Point mutations in a minibinder against a 4Fe-4S dicluster protein

The target was a 4Fe-4S dicluster domain-containing protein from Bacillota.

Target sequence: MGLRGIKLEMNQDRCKGCELCTEACPREVLAMGNQINALGYRAAVAIAPERCTGCRACALVCPEVVFTIYKIA

Starting binder sequence: MPHVLMSEEMFEPFHARLRERVFKELGIKDSPENEKIIRRVLRRAYKRYVKIGERLLDKSAEEWMRIFFNIALDAIKDVKAEMNG

Here is the predicted structure of the unmutated complex.
Amino acid sequence: MGLRGIKLEMNQDRCKGCELCTEACPREVLAMGNQINALGYRAAVAIAPERCTGCRACALVCPEVVFTIYKIA
Amino acid sequence: MPHVLMSEEMFEPFHARLRERVFKELGIKDSPENEKIIRRVLRRAYKRYVKIGERLLDKSAEEWMRIFFNIALDAIKDVKAEMNG
């Protein structure tokens, strides 16, 4: 659970390992993982999901549309 | 119930439009070798967006997508200038 009730969800099997999201995140929520996904790529993982503010930078920069972001009501 | 702020339904068409605009503005074709150029544009755009995105948390999805798209348009111009000169 991130700040202000923001939840970040990832479809890691869509990730092609471009690393743009880890560079874009201002709160260090994301890092490249050590495991290979179903496509054969080293996918990004949420290492600190509690830091997420919902700024949307990762989703905006991800050409593979890995991220879904919602606010818990 | 959770309210979805960003989903595949919103982003698939957004990224399709951006990709099309990048290829059109740079005069390049949609091919695997040009994927690095899309990433270069996106990298340049996010550096500008990352510090303002948290100030847009209360904005509609349409509004912050429009803001990012305009930032990306400026990034396209920068990348074009770098490729030419």

Every structure and binding outcome here was computed, and none was measured.

1. For variant H15→E, predicted target affinity was far lower than for the reference, meaning the best design so far, which here was the starting binder. H15, in the binder's first helix, had hydrogen-bonded to the backbone of target L60 and C62. With glutamate, the binder could not be placed reliably on the target. Histidine can donate a hydrogen bond to a backbone carbonyl, whereas a carboxylate cannot and is costly to bury, which may explain the loss. H15 stayed.

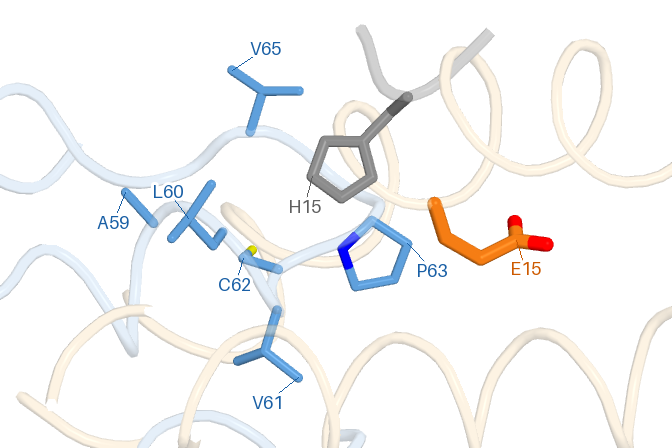
H15→E laid onto the earlier design's pose, with the old side chain gray, the new one orange, and target A59, L60, V61, C62, P63 and V65 blue. Only one of the repeated predictions is pictured each time, with dashes for its possible hydrogen bonds; the text follows the consensus of the predictions, so the two can differ.

2. With E12→Q included, the binder was expected to track the reference closely. E12, in the first helix, had formed a salt bridge with target R14 and rested against target V65. Glutamine, similar in size but neutral, kept only the V65 contact, suggesting that the charge pair contributed little. The mutation was not kept.

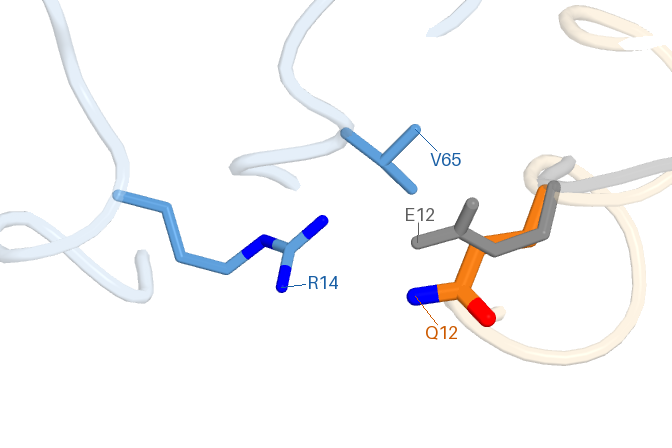
E12→Q beside target R14 and V65.

3. The F11→L variant was predicted to engage the target more strongly than the reference did. In the first helix, F11 had lain against target A59 and L60, while leucine met A59 and V65. Binder L5 also gained a backbone hydrogen bond to target R56, and binder H15 gained packing against target P63. A smaller hydrophobic side chain may have let the helix settle more comfortably. This design became the reference.

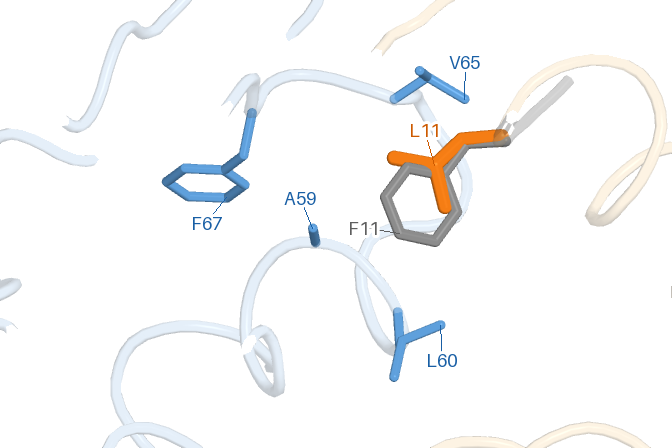
F11→L with target A59, L60, V65 and F67.

4. The L42→H variant was modelled to bind about as well as the reference. L42, in the second helix, had touched target L20, V61 and P63. Histidine gave up L20 but added a hydrogen bond to the V61 backbone. Elsewhere, binder H15 gained a hydrogen bond to the target A59 backbone and binder I38 reached target P63, while binder E54 lost its hydrogen bond to target T53. The gains and losses apparently balanced, and L42 remained.

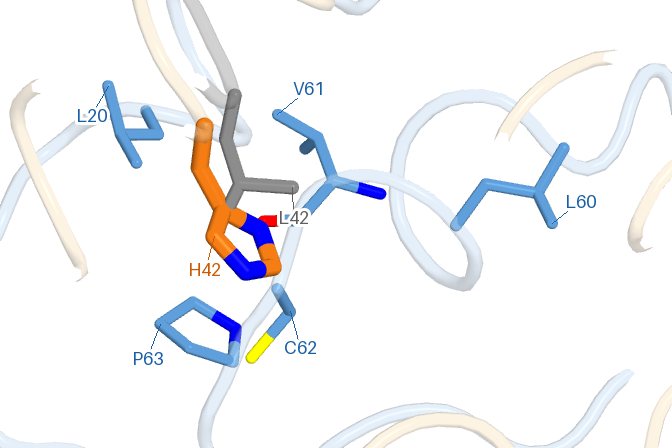
L42→H near target L20, V61 and P63.

5. With A61→G, predicted affinity stayed put. This position in the third helix only grazed target R56, whether or not it carried a methyl group. Glycine generally favors helices less than alanine does, but no penalty was evident here. The reference was unchanged.

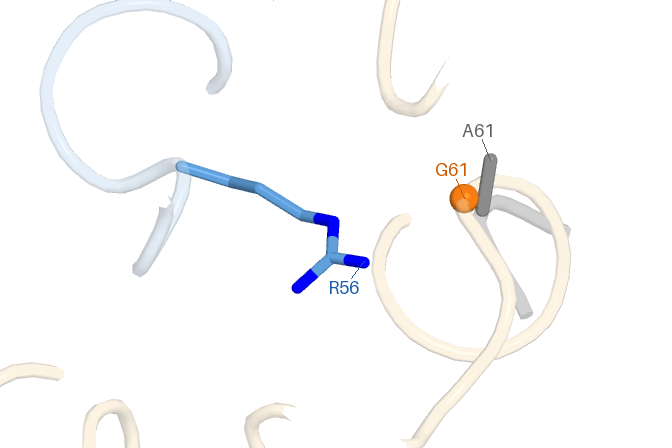
A61→G next to target R56.

6. As a variant of the reference, H15→F was a far weaker binder in the prediction. Histidine had hydrogen-bonded to the backbone of target L60 and C62 and leaned on target P63, and the variant gave no trustworthy bound arrangement. Phenylalanine keeps a flat ring but is larger and lacks the ring nitrogens. Together with the glutamate result, this suggested that the site depended on histidine's particular size and hydrogen bonding. H15 was retained.

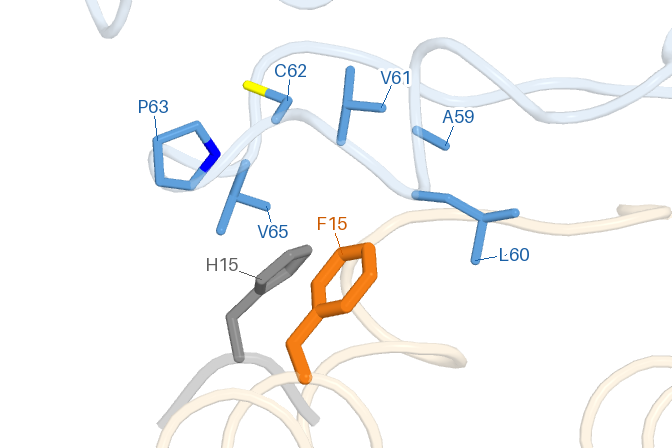
H15→F among target A59, L60, V61, C62, P63 and V65.

7. For variant L11→Q, computed affinity was similar to that of the reference. Glutamine preserved leucine's packing against target A59 and V65 and added a hydrogen bond to the target F67 backbone. Binder H15 shifted a hydrogen bond from the backbone of target L60 to that of A59 and gained packing against C62. Position 11 thus accepted a polar residue, perhaps because its amide found a partner. Leucine was carried forward.

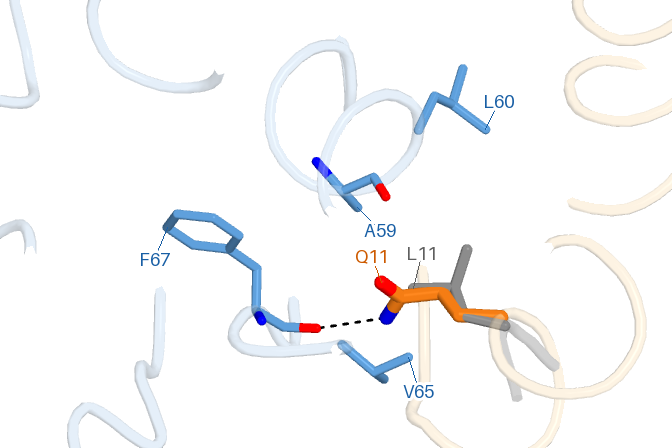
L11→Q with target A59, L60, V65 and F67.

8. With E54→D in place, the binder was predicted to keep pace with the reference. E54, in the second helix, had formed a salt bridge with target R27 and both touched and hydrogen-bonded to target T53. Aspartate, shorter by a methylene, held no lasting contact with the target. Such polar interactions compete with water, which may be why losing them cost so little. E54 stayed.

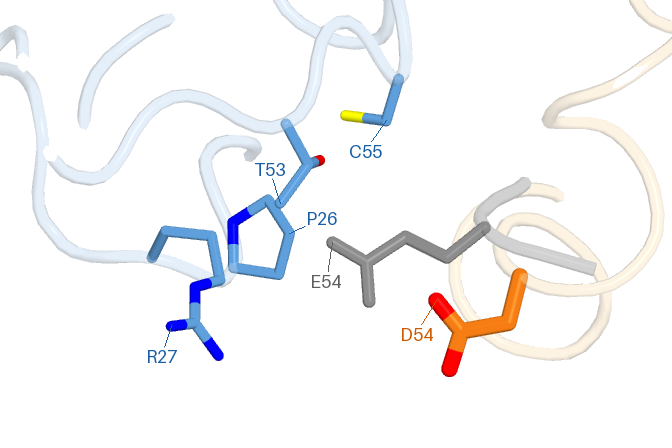
E54→D near target P26, R27, T53 and C55.

9. In the model, the V4→L variant engaged the target about as strongly as the reference did. Valine and leucine both sat against target Y70 from the binder's strand. The extra carbon found no new partner, so either aliphatic side chain seemed sufficient there. V4 was kept.

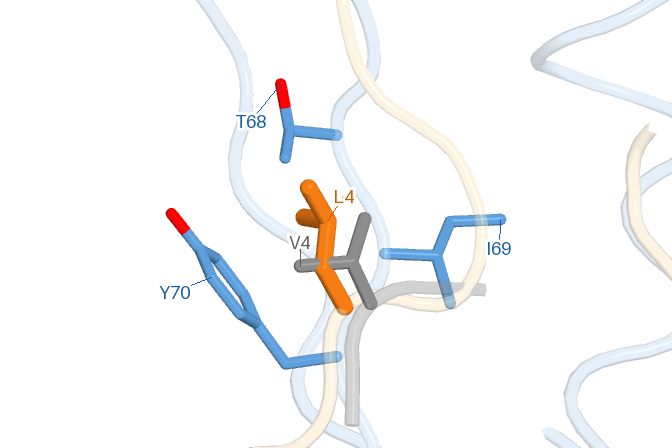
V4→L alongside target T68, I69 and Y70.

10. The E12→S variant was predicted to bind about as well as the reference. Serine lost the salt bridge to target R14 and only brushed target V65, while binder L11 picked up a contact with target L60. As with glutamine, removing the charge made little difference, and even the length of this side chain appeared dispensable. The reference did not change.

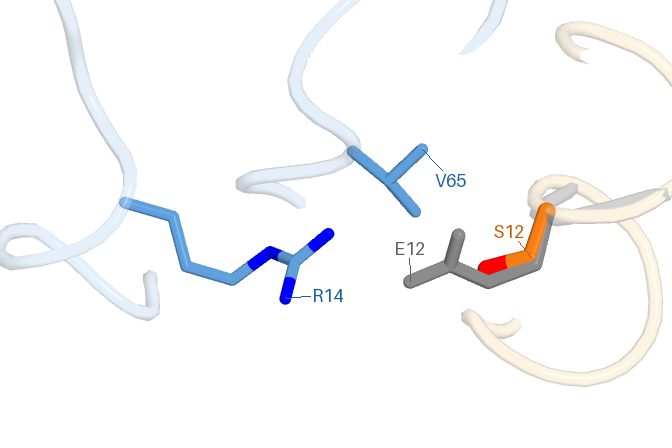
E12→S beside target R14 and V65.

11. With W64→V, predicted affinity increased greatly. In the reference, this tryptophan in the third helix had packed only against target R56. Valine reached both R56 and L60, and binder L56, in a loop, recovered a backbone hydrogen bond to target R56 seen in the starting design. One reading is that the bulky indole had kept this part of the binder from seating well, although the contact changes were modest for so large a gain. This design, carrying F11→L and W64→V, became the reference.

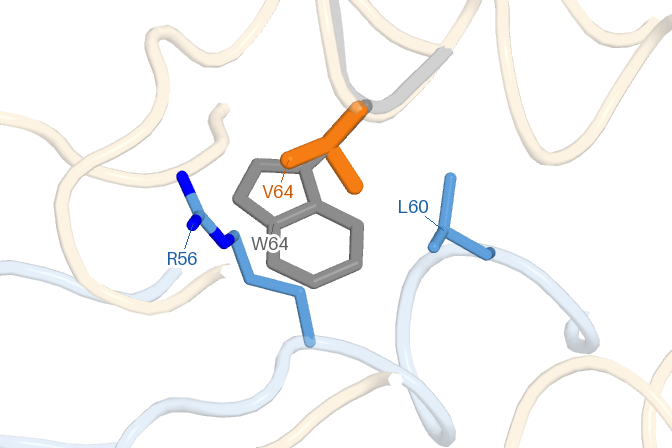
W64→V with target R56 and L60.

12. As a variant of the reference, M1→S was a stronger predicted binder. The binder's N-terminal methionine had made glancing contact with target K71, and serine made similarly faint contact with target K71 and A73. These contacts did not explain the improvement. M1→S joined F11→L and W64→V in the new reference.

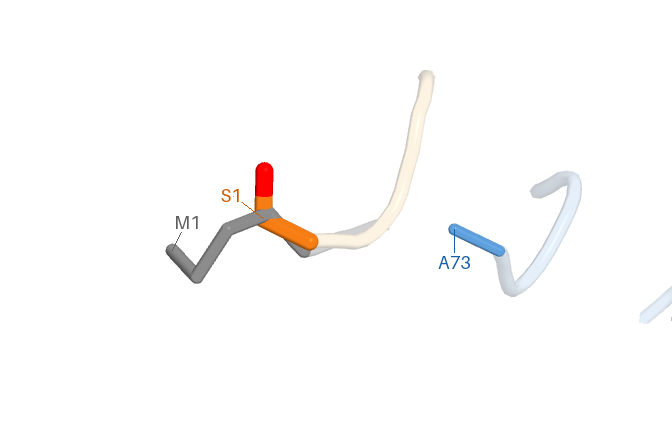
M1→S near target A73.

13. For variant G53→A, modelled affinity was similar to that of the reference. Glycine, in the second helix, had scarcely reached target C55, and alanine's methyl group packed against it. There was evidently room for a small side chain, but filling it brought no clear benefit. G53 remained.

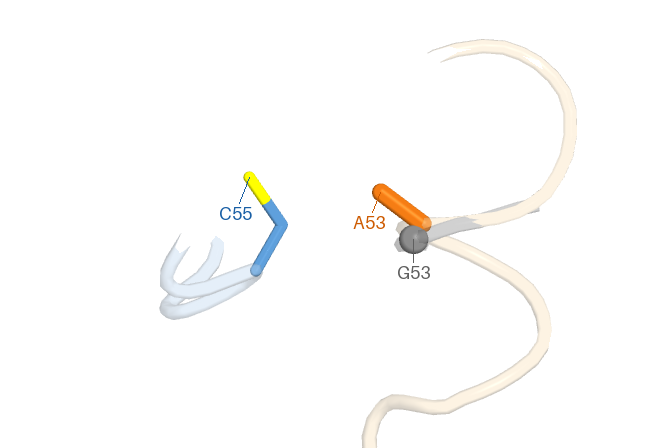
G53→A next to target C55.

14. With I38→L included, the binder was expected to stay level with the reference. I38, in the second helix, had no persistent target contact, and leucine just skimmed target P63. Binder H15 gained a hydrogen bond to the target A59 backbone and packing against target L60. Meanwhile, binder P2 lost contact with target I72, as did binder L42 with target V61. This looked like an even exchange, and the mutation was left out.

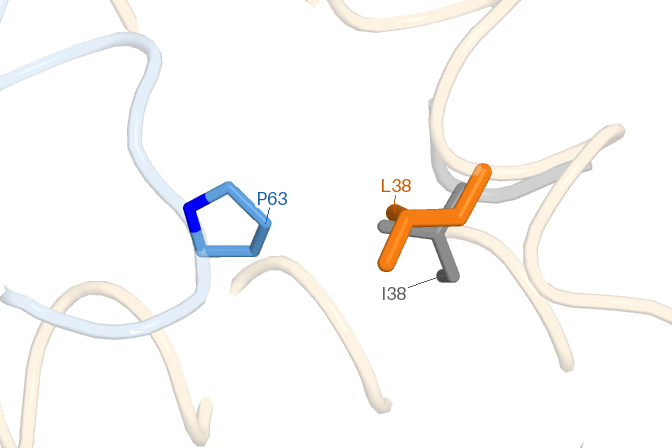
I38→L near target P63.

15. The R39→Y variant was computed to engage the target about as strongly as the reference did. Arginine, in the second helix, had lain against target C18 and L20 without forming a salt bridge. Tyrosine covered the same residues and extended to target P63. The position seemed to supply packing surface, which either a long chain or an aromatic ring could provide. R39 stayed.

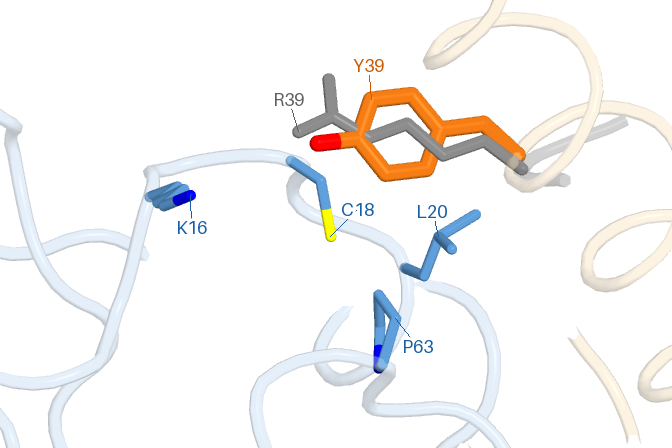
R39→Y with target K16, C18, L20 and P63.

16. The H3→E variant bound about as well as the reference in the prediction. Both residues joined the binder's strand to target K71 through a hydrogen bond between backbones. Glutamate formed no salt bridge with that lysine, so the added charge apparently went unused. H3 was retained.

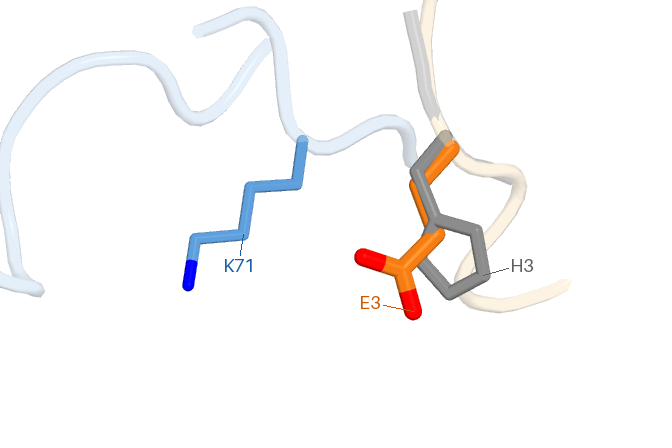
H3→E beside target K71.

17. With E8→D, expected affinity held steady. E8, in the first helix, had rested on target V65 in the reference, while D8 instead made a backbone hydrogen bond with target T68. Shortening the acid apparently traded one modest interaction for another, and the mutation was not carried forward.

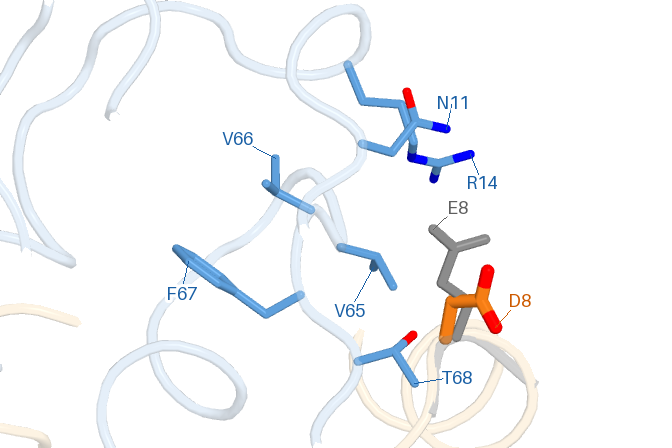
E8→D near target N11, R14, V65 and T68.

18. As a variant of the reference, L5→D was predicted to be about equally effective. L5, in the strand, had paired with the backbone of target I69, made a backbone hydrogen bond to target R56, and packed against target I69, Y70 and K71. Aspartate lost the R56 hydrogen bond and the Y70 contact but formed salt bridges with R56 and K71. Backbone hydrogen bonds also appeared from binder H15 to target A59 and from binder L57 to target K71, while binder P2 and M6 lost packing against target I72 and A59, respectively. The charge pairing may have offset the lost packing. L5 stayed.

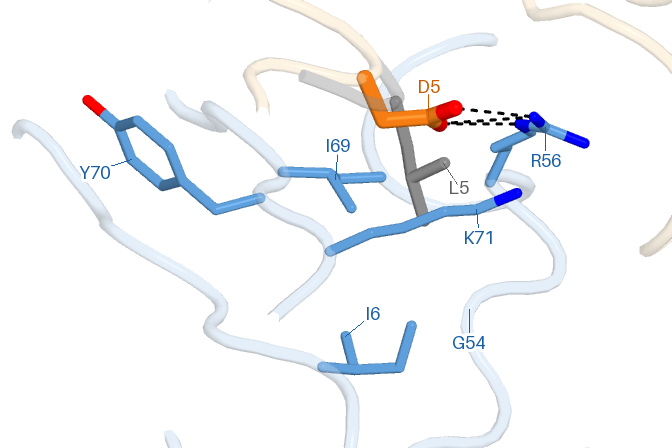
L5→D among target R56, I69, Y70 and K71.

19. For variant H3→M, predicted affinity was similar to that of the reference. Methionine kept the main-chain hydrogen bond to target K71, just as histidine and glutamate had. That such different side chains behaved alike suggested that this position worked through its backbone. The reference was unchanged.

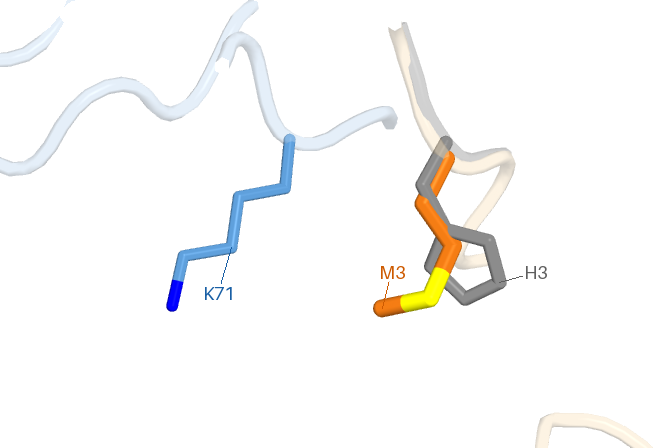
H3→M beside target K71.

The best design overall was design 12, which combined M1→S, F11→L and W64→V. It was predicted to bind far better than the starting binder, and its interface was modelled with confidence.

Final binder sequence: SPHVLMSEEMLEPFHARLRERVFKELGIKDSPENEKIIRRVLRRAYKRYVKIGERLLDKSAEEVMRIFFNIALDAIKDVKAEMNG

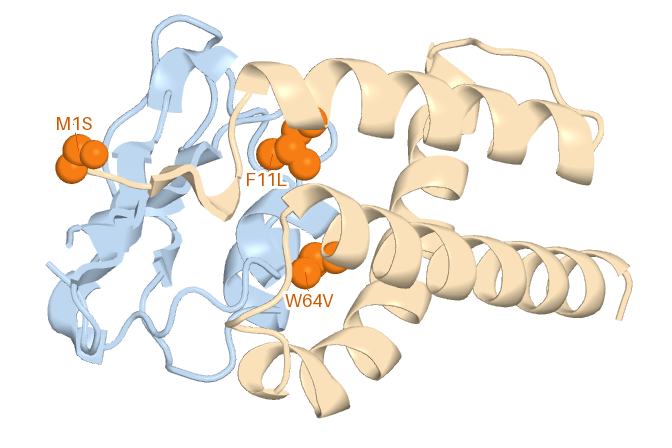
The final complex, with the target pale blue, the binder pale orange and the side chains that differ from the start as orange spheres.

Above all, the predictions favored histidine at binder position 15, hydrogen-bonded to the target backbone around L60 and C62. They also favored smaller side chains over large aromatics at binder positions 11 and 64: leucine or glutamine at 11 against target A59 and V65, and valine at 64 against target R56. Serine was preferred to methionine at position 1, for no evident structural reason.

The favored binder paired its strand with target I69 and K71 through the backbone of positions 3, 5 and 6, and tolerated the side-chain changes tried at 3, 4 and 5. Binder M6, F14, Y49 and F68 gathered around target L60. Binder R39, L42, R43 and Y46 covered the patch around target L20, V61 and P63, with R43 and Y46 also making polar contacts to target E23. Of these two groups only R39 and L42 were varied, so the value of the rest was inferred from structure alone.

The predictions argued against glutamate or phenylalanine at binder position 15, phenylalanine at 11 and tryptophan at 64. They put little weight on the salt bridges from binder E12 and E54, and an added contact alone was often not enough to raise predicted affinity.